Scientist: The target is an RNase H type-1 domain-containing protein from Sphingomonadales: MKLWFDGGARPNPGPIETAVVLRGVADIRRGPGDGTNEQAEWLALLHALEIATAQGLSDIILIGDSLSVIRQAGGRQPSDSRYIDRFRALAGGFDRVRLRHVGRSHNLAGGALERARWGR

The starting nanobody, numbered sequentially along its chain, is: EVKLVESGGGLVQPGGSLRLSCAASGSLSNYNVIGWYRQTPGKQRDLVADINRDGKLTYGDSVKGRFTISRDNTKNTVYLQMNSLKPEDTAVYYCYGILLSFTIYWGQGTQVTVSS

Predicted starting complex, target first:
């Protein structure tokens, strides 16, 4: 099952927002507090795992557009992120977790996040 | 299909030692990271130790100096040598690995019980 995730801070650093898209349905979160774009991407990855857990999914593909976060989470790049152990602990609740990088224009969560910001 | 199979768990007295093995079904060179987490009931899994592709070792704070992780590339096996065991080391120990494809796998776990 595919989950797209995206996080950002506008301004950067600034208020964190995250989006997850599952089966074409977006879930948007604000916070916690302020941070950088990279922190927001990590929080969006964790947000996706929480949604997948709540939906009872067992075999998932997590799709994002931050190459740095994908490589860190996938063990290809060292991470000093305070989120890495939480990510790995949550991933242990699934039979299989795959990470996939896509370009910004192909990330469904990016579009969902932009629309949520505009909805005012 | 990738499998990770743990062995070597059991009952041991405080101060004793155990060696856990994790047999990988494929070459260890296919992993970005391979190692061990442990879990007690009602708690999340905690890092025990792992090895990355470059051979860098990482240990959890509570086991540093007592546990040693190693690998045998000819047997495609990762080992956890656990010395000076304490009752708080009682847990299910899980092998885990992250493939070059960014696929994350877990073994089924092996019980370690440290008790008189």
């Amino acid at each position: 099952m595919k989950l797209w995730f995206d996080g950002g801070a506008r301004p950067n650093p600034g208020p964190i927002e995250t989006a997850v898209v599952l089966r074409g349905v977006a879930d948007i979160r604000r916070g916690p507090g302020d941070g950088t774009n990279e922190q927001a991407e990590w929080l969006a990855l964790l947000h996706a795992l929480e949604i997948a857990t709540a939906q009872g999914l067992s075999d998932i593909i997590l799709i994002g557009d931050s190459l740095s976060v994908i490589r860190q989470a996938g063990g290809r790049q060292p991470s000093d992120s305070r989120y890495i152990d939480r990510f790995r602990a949550l991933a242990g609740g699934f039979d299989r977790v795959r990470l996939r990088h896509v370009g910004r224009s192909h990330n469904l969560a990016g579009g969902a996040l932009e629309r949520a910001r505009w909805g005012r | 299909e990738v499998k990770l199979v743990e062995s070597g768990g059991g009952l041991v007295q405080p101060g004793g030692s155990l060696r856990l093995s994790c047999a990988a079904s494929g070459s260890l060179s296919n992993y970005n990271v391979i190692g061990w987490y442990r879990q007690t009931p009602g708690k999340q899994r905690d890092l025990v130790a792992d090895i990355n592709r470059d051979g860098k070792l990482t240990y959890g704070d509570s086991v540093k100096g007592r546990f040693t992780i190693s690998r045998d590339n000819t047997k495609n096996t990762v080992y956890l040598q656990m010395n000076s065991l304490k009752p708080e080391d009682t847990a299910v120990y899980y092998c885990y690995g992250i493939l070059l494809s960014f696929t994350i796998y877990w073994g089924q776990g092996t019980q370690v019980t440290v008790s008189s």

All structures and binding effects discussed here are computed, not measured.

The first step is N32D. The binder's Asn32, in CDR1, lies against target Gly75 and Arg76, hydrogen-bonding to that arginine and to the Gly74 backbone. What happens?

Colleague: The variant is a far poorer predicted binder, with no reliable placement on the target. Aspartate lacks asparagine's side-chain hydrogen-bond donor, which may matter more than a charge opposite Arg76.

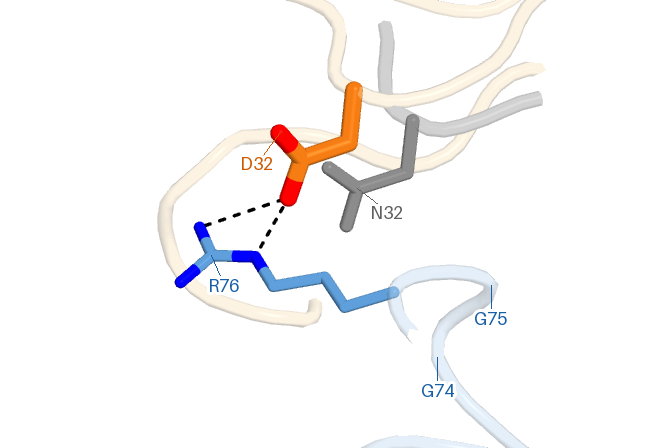
N32D near target Gly74, Gly75 and Arg76, with the old side chain gray, the new one orange and target residues blue. These views use one predicted model apiece and draw its polar contacts as dashes; the description keeps to bonds found in a majority of the models.

Scientist: What about Y105P in CDR3, where Tyr105 rests against target Arg96?

Colleague: That also gives a much poorer predicted binder, with no dependable pose. Proline removes the aromatic ring and restricts the backbone, and either change might unsettle this particular loop sequence.

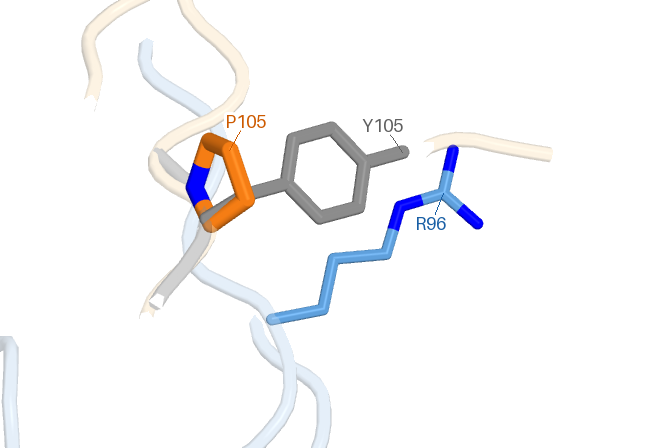
Y105P beside target Arg96.

Scientist: Next is Y96M. The binder's Tyr96, in CDR3, hydrogen-bonds to target Arg88.

Colleague: This is a better predicted binder and becomes the baseline. Methionine only grazes Arg88, so the contacts don't explain the gain.

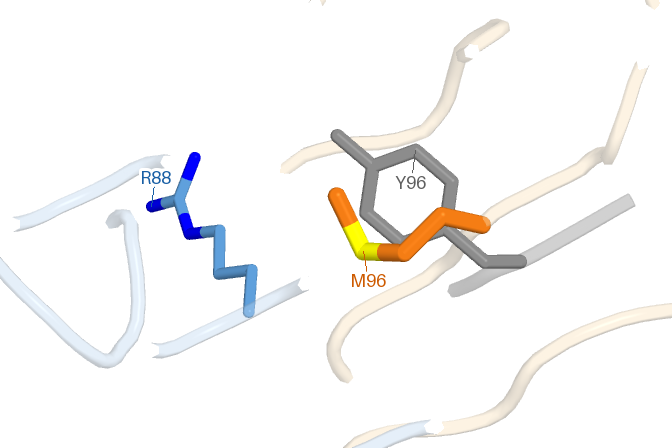
Y96M beside target Arg88.

Scientist: And T103V? Thr103 in CDR3 sits against target Arg96 and Arg98.

Colleague: It makes a better predicted binder, and is carried forward. Valine keeps the Arg98 contact. Its preference for extended backbones may help, since its neighbors pair with a target strand.

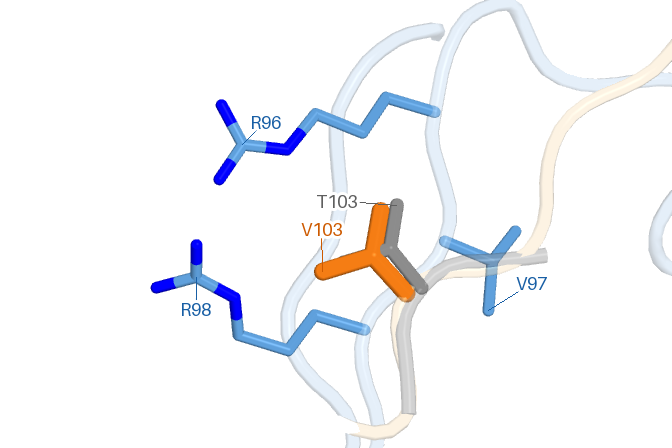
T103V with target Arg96, Val97 and Arg98.

Scientist: F102D/I104E changes both those neighbors. Phe102 contacts target Ile70, Gly74, Arg76 and Leu99, and Ile104 contacts target Phe87. Their backbones pair with Leu99 and Val97, respectively.

Colleague: The result is a far poorer predicted binder that finds no convincing pose. Placing charges against largely nonpolar surfaces is probably costly, though this step cannot separate the two mutations.

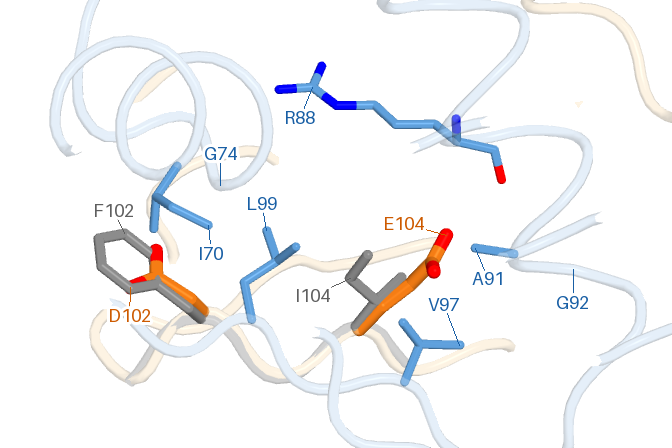
F102D/I104E laid onto the earlier pose, with target residues including Ile70, Arg88, Val97 and Leu99.

Scientist: How about I104V, shortening the side chain that meets target Phe87?

Colleague: Even that yields a much poorer predicted binder. The backbone bond to Val97 survives, but the Phe87 contact goes. Binder Ile98 also leaves target Arg88, while binder Gln44 gains target Ala89. Valine seems too short for this spot.

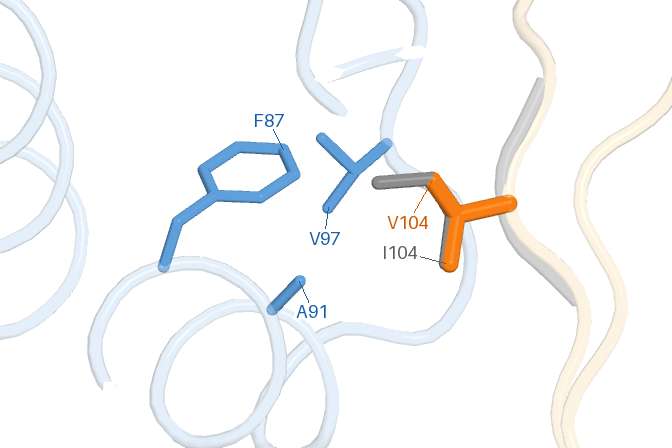
I104V with target Phe87, Ala91 and Val97.

Scientist: N32S returns to the asparagine that bonds to target Gly74 and Arg76 and touches Gly75. How does serine fare?

Colleague: It is a far poorer predicted binder. Serine still bonds to Gly74 and touches Arg76, but loses the Arg76 hydrogen bond and the Gly75 contact, suggesting that the amide's reach matters. Elsewhere, binder Leu100 meets Arg76 and binder Phe102 loses target Ile70.

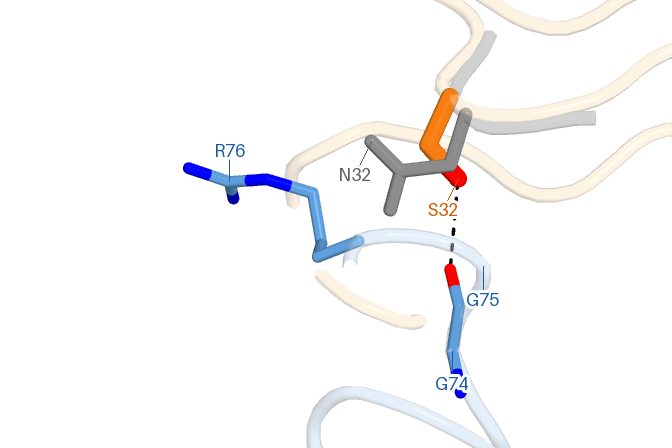
N32S with target Gly74, Gly75 and Arg76.

Scientist: Next door in CDR1, Val33 leans on target Gly75. What does V33T do?

Colleague: It is about as good a predicted binder as the baseline, which stays. Threonine just brushes target Gly75 and Arg88, and its similar shape may be why it is tolerated.

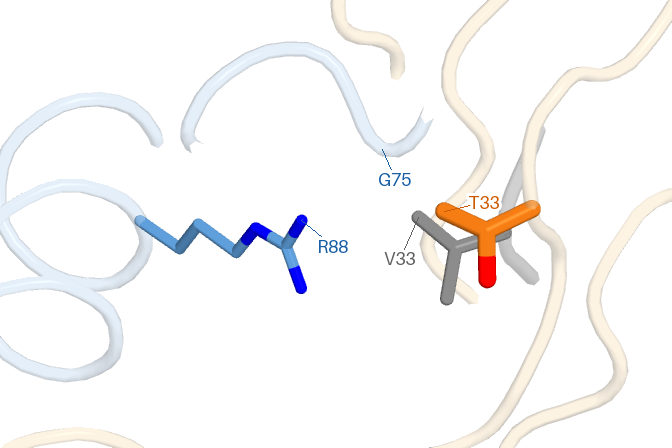
V33T with target Gly75 and Arg88.

Scientist: Then comes I104Y, replacing the isoleucine that touches target Phe87 and pairs with Val97.

Colleague: A better predicted binder results, and it is the new baseline. Tyrosine keeps both interactions and reaches target Ala73 and Arg88, hydrogen-bonding to the arginine and to the alanine's backbone. Its ring and hydroxyl apparently outweigh the loss of binder Ile98's contact with Arg88.

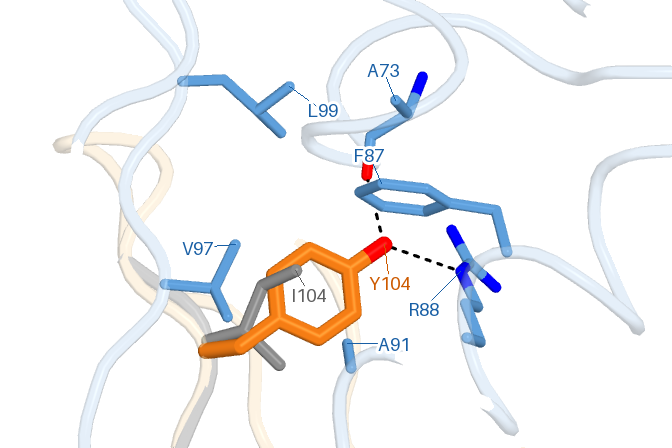
I104Y with target residues including Ala73, Phe87, Arg88 and Val97.

Scientist: Ile98 in CDR3 lies against target Gly74. What about I98T?

Colleague: This one is a much poorer predicted binder, although threonine hydrogen-bonds to the Gly74 backbone and binder Met96 settles against target Arg88. The new bond probably cannot replace isoleucine's nonpolar bulk.

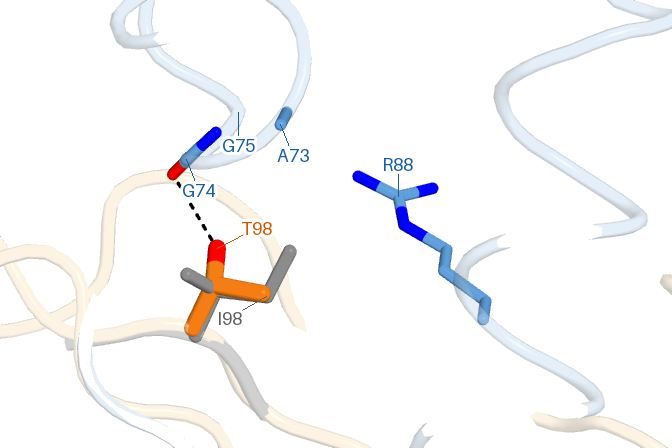
I98T with target Ala73, Gly74, Gly75 and Arg88.

Scientist: In the current baseline, Val103 touches target Arg96 and Arg98. How does V103D compare?

Colleague: It comes out as a comparable predicted binder, so valine stays. Aspartate keeps the Arg98 contact and forms salt bridges with target Arg96 and Arg100. Binder Ser101's backbone also bonds to Arg100, and binder Met96 meets target Arg88. The cost of pulling water off the charges may cancel these gains.

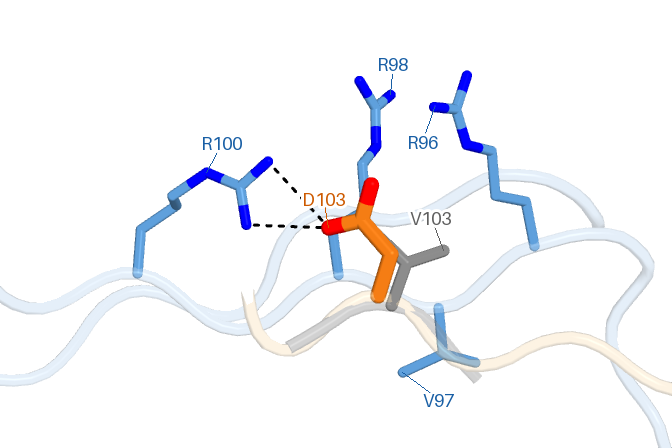
V103D with target Arg96, Val97, Arg98 and Arg100.

Scientist: And N32D/F102W? Asn32 holds the target's Gly74 to Arg76 stretch, while Phe102 sits among target Ile70, Arg71, Gly74, Arg76 and Leu99.

Colleague: Together they make a far poorer predicted binder, whose placement is uncertain. N32D did this alone earlier and could be enough here, so tryptophan's part is unclear.

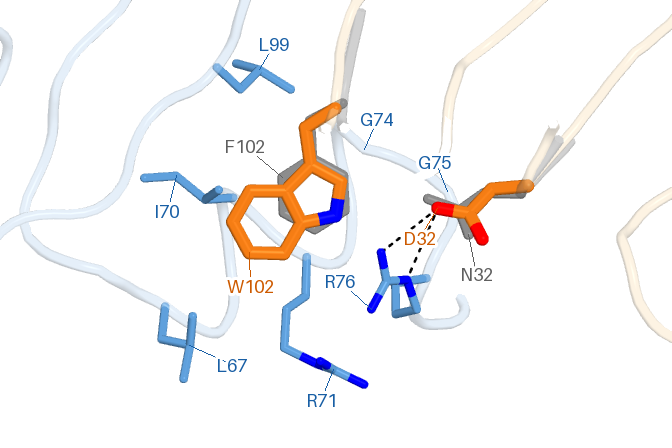
N32D/F102W with target residues including Ile70, Gly74, Arg76 and Leu99.

Scientist: What of S101T? Ser101 in CDR3 only skims target Arg98 and Leu99.

Colleague: As a predicted binder it is essentially unchanged, and the mutation isn't kept. Threonine skims the same residues, so its extra methyl probably has little to engage.

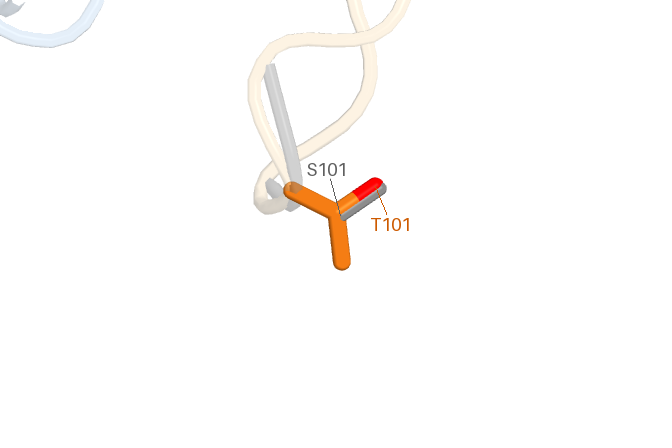
S101T, with no target residue close enough to be drawn.

Scientist: Now N32V, at the asparagine hydrogen-bonded to target Gly74 and Arg76.

Colleague: Valine makes it a far poorer predicted binder. It touches target Gly75 and Arg76 but forms neither bond, and binder Phe102 loses target Ile70. As with aspartate and serine, the likely problem is the missing amide.

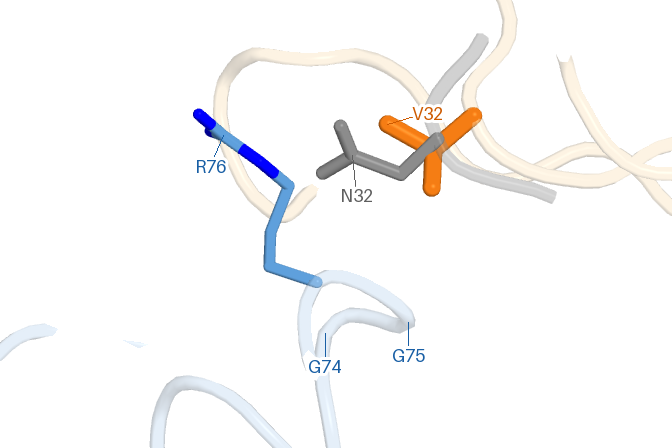
N32V with target Gly74, Gly75 and Arg76.

Scientist: F102V replaces the ring lying among target Ile70, Arg71, Gly74, Arg76 and Leu99. What follows?

Colleague: A much poorer predicted binder, without a trustworthy pose. Valine is nonpolar, but presumably too small to span that patch.

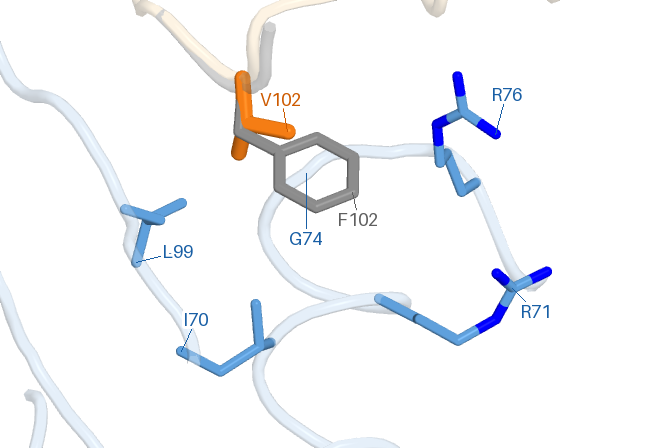
F102V with target Ile70, Arg71, Gly74, Arg76 and Leu99.

Scientist: And F102L, starting from the same ring and contacts?

Colleague: That is a poorer predicted binder than the baseline, though the drop is less severe. Leucine retains target Gly74, Arg76 and Leu99, including the backbone pairing, but misses Ile70 and Arg71. It seems to fill only part of the ring's space.

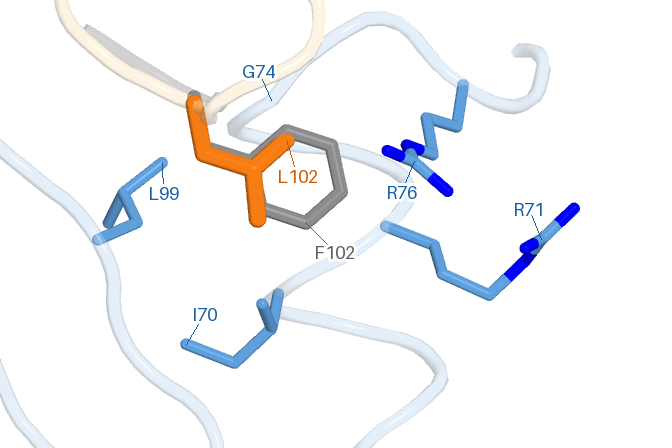
F102L with target Ile70, Arg71, Gly74, Arg76 and Leu99.

Scientist: N32S/F102W changes two binder residues that both touch target Gly74 and Arg76. How does it do?

Colleague: The pair gives a far poorer predicted binder. Serine lacks the hydrogen bond to Arg76, tryptophan keeps the ring's contacts except target Arg71, and binder Leu100 gains Arg76. N32S was damaging alone, so the loss can't be pinned on tryptophan.

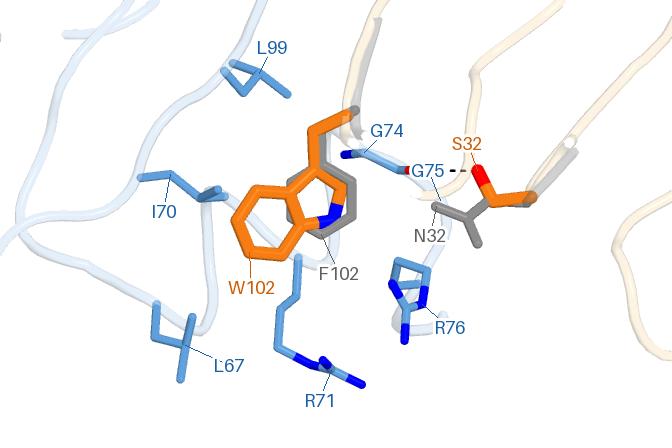
N32S/F102W with target residues including Ile70, Arg71, Gly74 and Arg76.

Scientist: Next is Y104T. Tyr104 engages target Ala73, Phe87 and Arg88, and pairs with Val97.

Colleague: It is a much poorer predicted binder, and no reliable complex emerges. Like valine at this position, threonine is probably too short to reach Phe87.

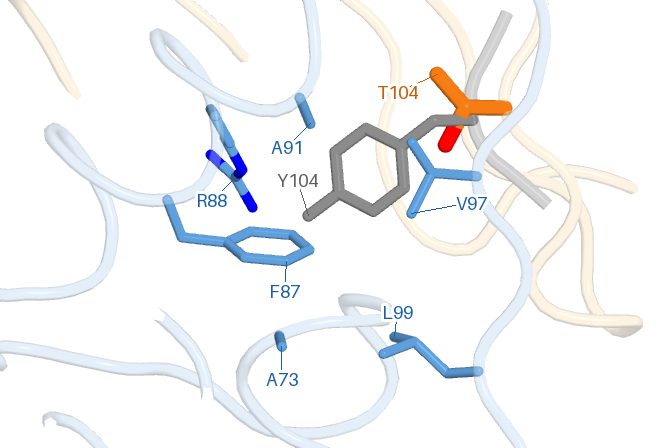
Y104T with target residues including Ala73, Phe87, Arg88 and Val97.

Scientist: What about L100T/Y105P in CDR3? Leu100 grazes target Arg76, and Tyr105 now only brushes target Arg96.

Colleague: The combination is a better predicted binder and becomes the baseline. Thr100 still grazes Arg76, and Pro105 makes no lasting contact. The binder's framework Tyr37 gains hydrogen bonds to target Asp85 and Arg88, while binder Arg45 loses target Gly92 and binder Phe102 loses target Ile70 and Arg71.

The nanobody may be settling differently. Y105P alone hurt the starting design, so its effect seems to depend on L100T or the earlier mutations, and neither new mutation can take sole credit.

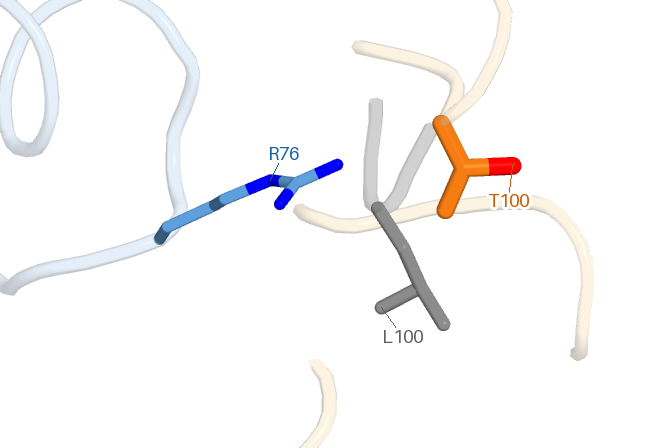
L100T beside target Arg76.

Scientist: Which design is best overall?

Colleague: The one carrying Y96M/L100T/T103V/I104Y/Y105P, a far better predicted binder than the start: EVKLVESGGGLVQPGGSLRLSCAASGSLSNYNVIGWYRQTPGKQRDLVADINRDGKLTYGDSVKGRFTISRDNTKNTVYLQMNSLKPEDTAVYYCMGILTSFVYPWGQGTQVTVSS

Its interface is confidently modelled, though CDR3 sits differently than in the earlier baselines. Binder Phe102 lies along target Arg96, Val97 and Arg98, and pairs with the backbone of Val97 instead of Leu99. Binder Tyr104 contacts target Phe87, Ala91 and Val97, and hydrogen-bonds to the Val97 backbone.

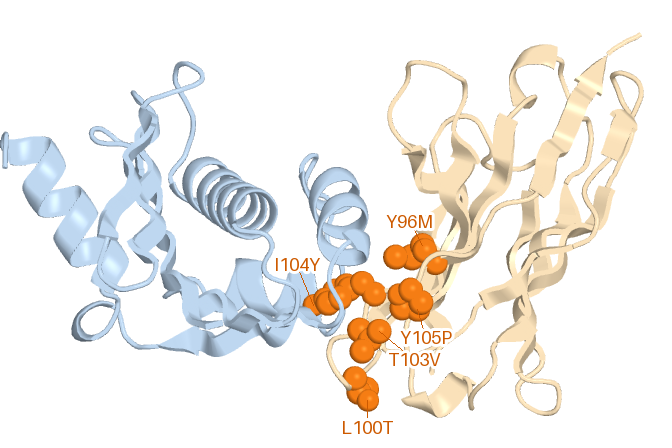
The final complex, with the target pale blue, the binder pale orange and side chains that differ from the start as orange spheres.

Scientist: So what does this target want from a binder?

Colleague: The predictions favor a CDR3 that pairs with the target strand around Val97 and carries large aromatic side chains, phenylalanine at 102 and tyrosine at 104. Against target Gly74 and Gly75, they favor asparagine's amide at binder position 32, with nonpolar isoleucine at 98 alongside. Target Arg88 is another focus: in the final model it forms a salt bridge with binder Asp50 and is surrounded by binder Tyr37, Met96, Ile98 and Trp106.

Methionine is preferred to tyrosine at binder position 96. Position 103 accepts valine or aspartate, 33 and 101 tolerate threonine, and proline at 105 is favored only in the later design alongside Thr100.

The predictions argue against replacing the binder's Asn32, shrinking its side chains at 98, 102 or 104, or making 102 and 104 both acidic. Although this surface is rich in arginine, an added acid or hydrogen bond does not by itself make a better predicted binder.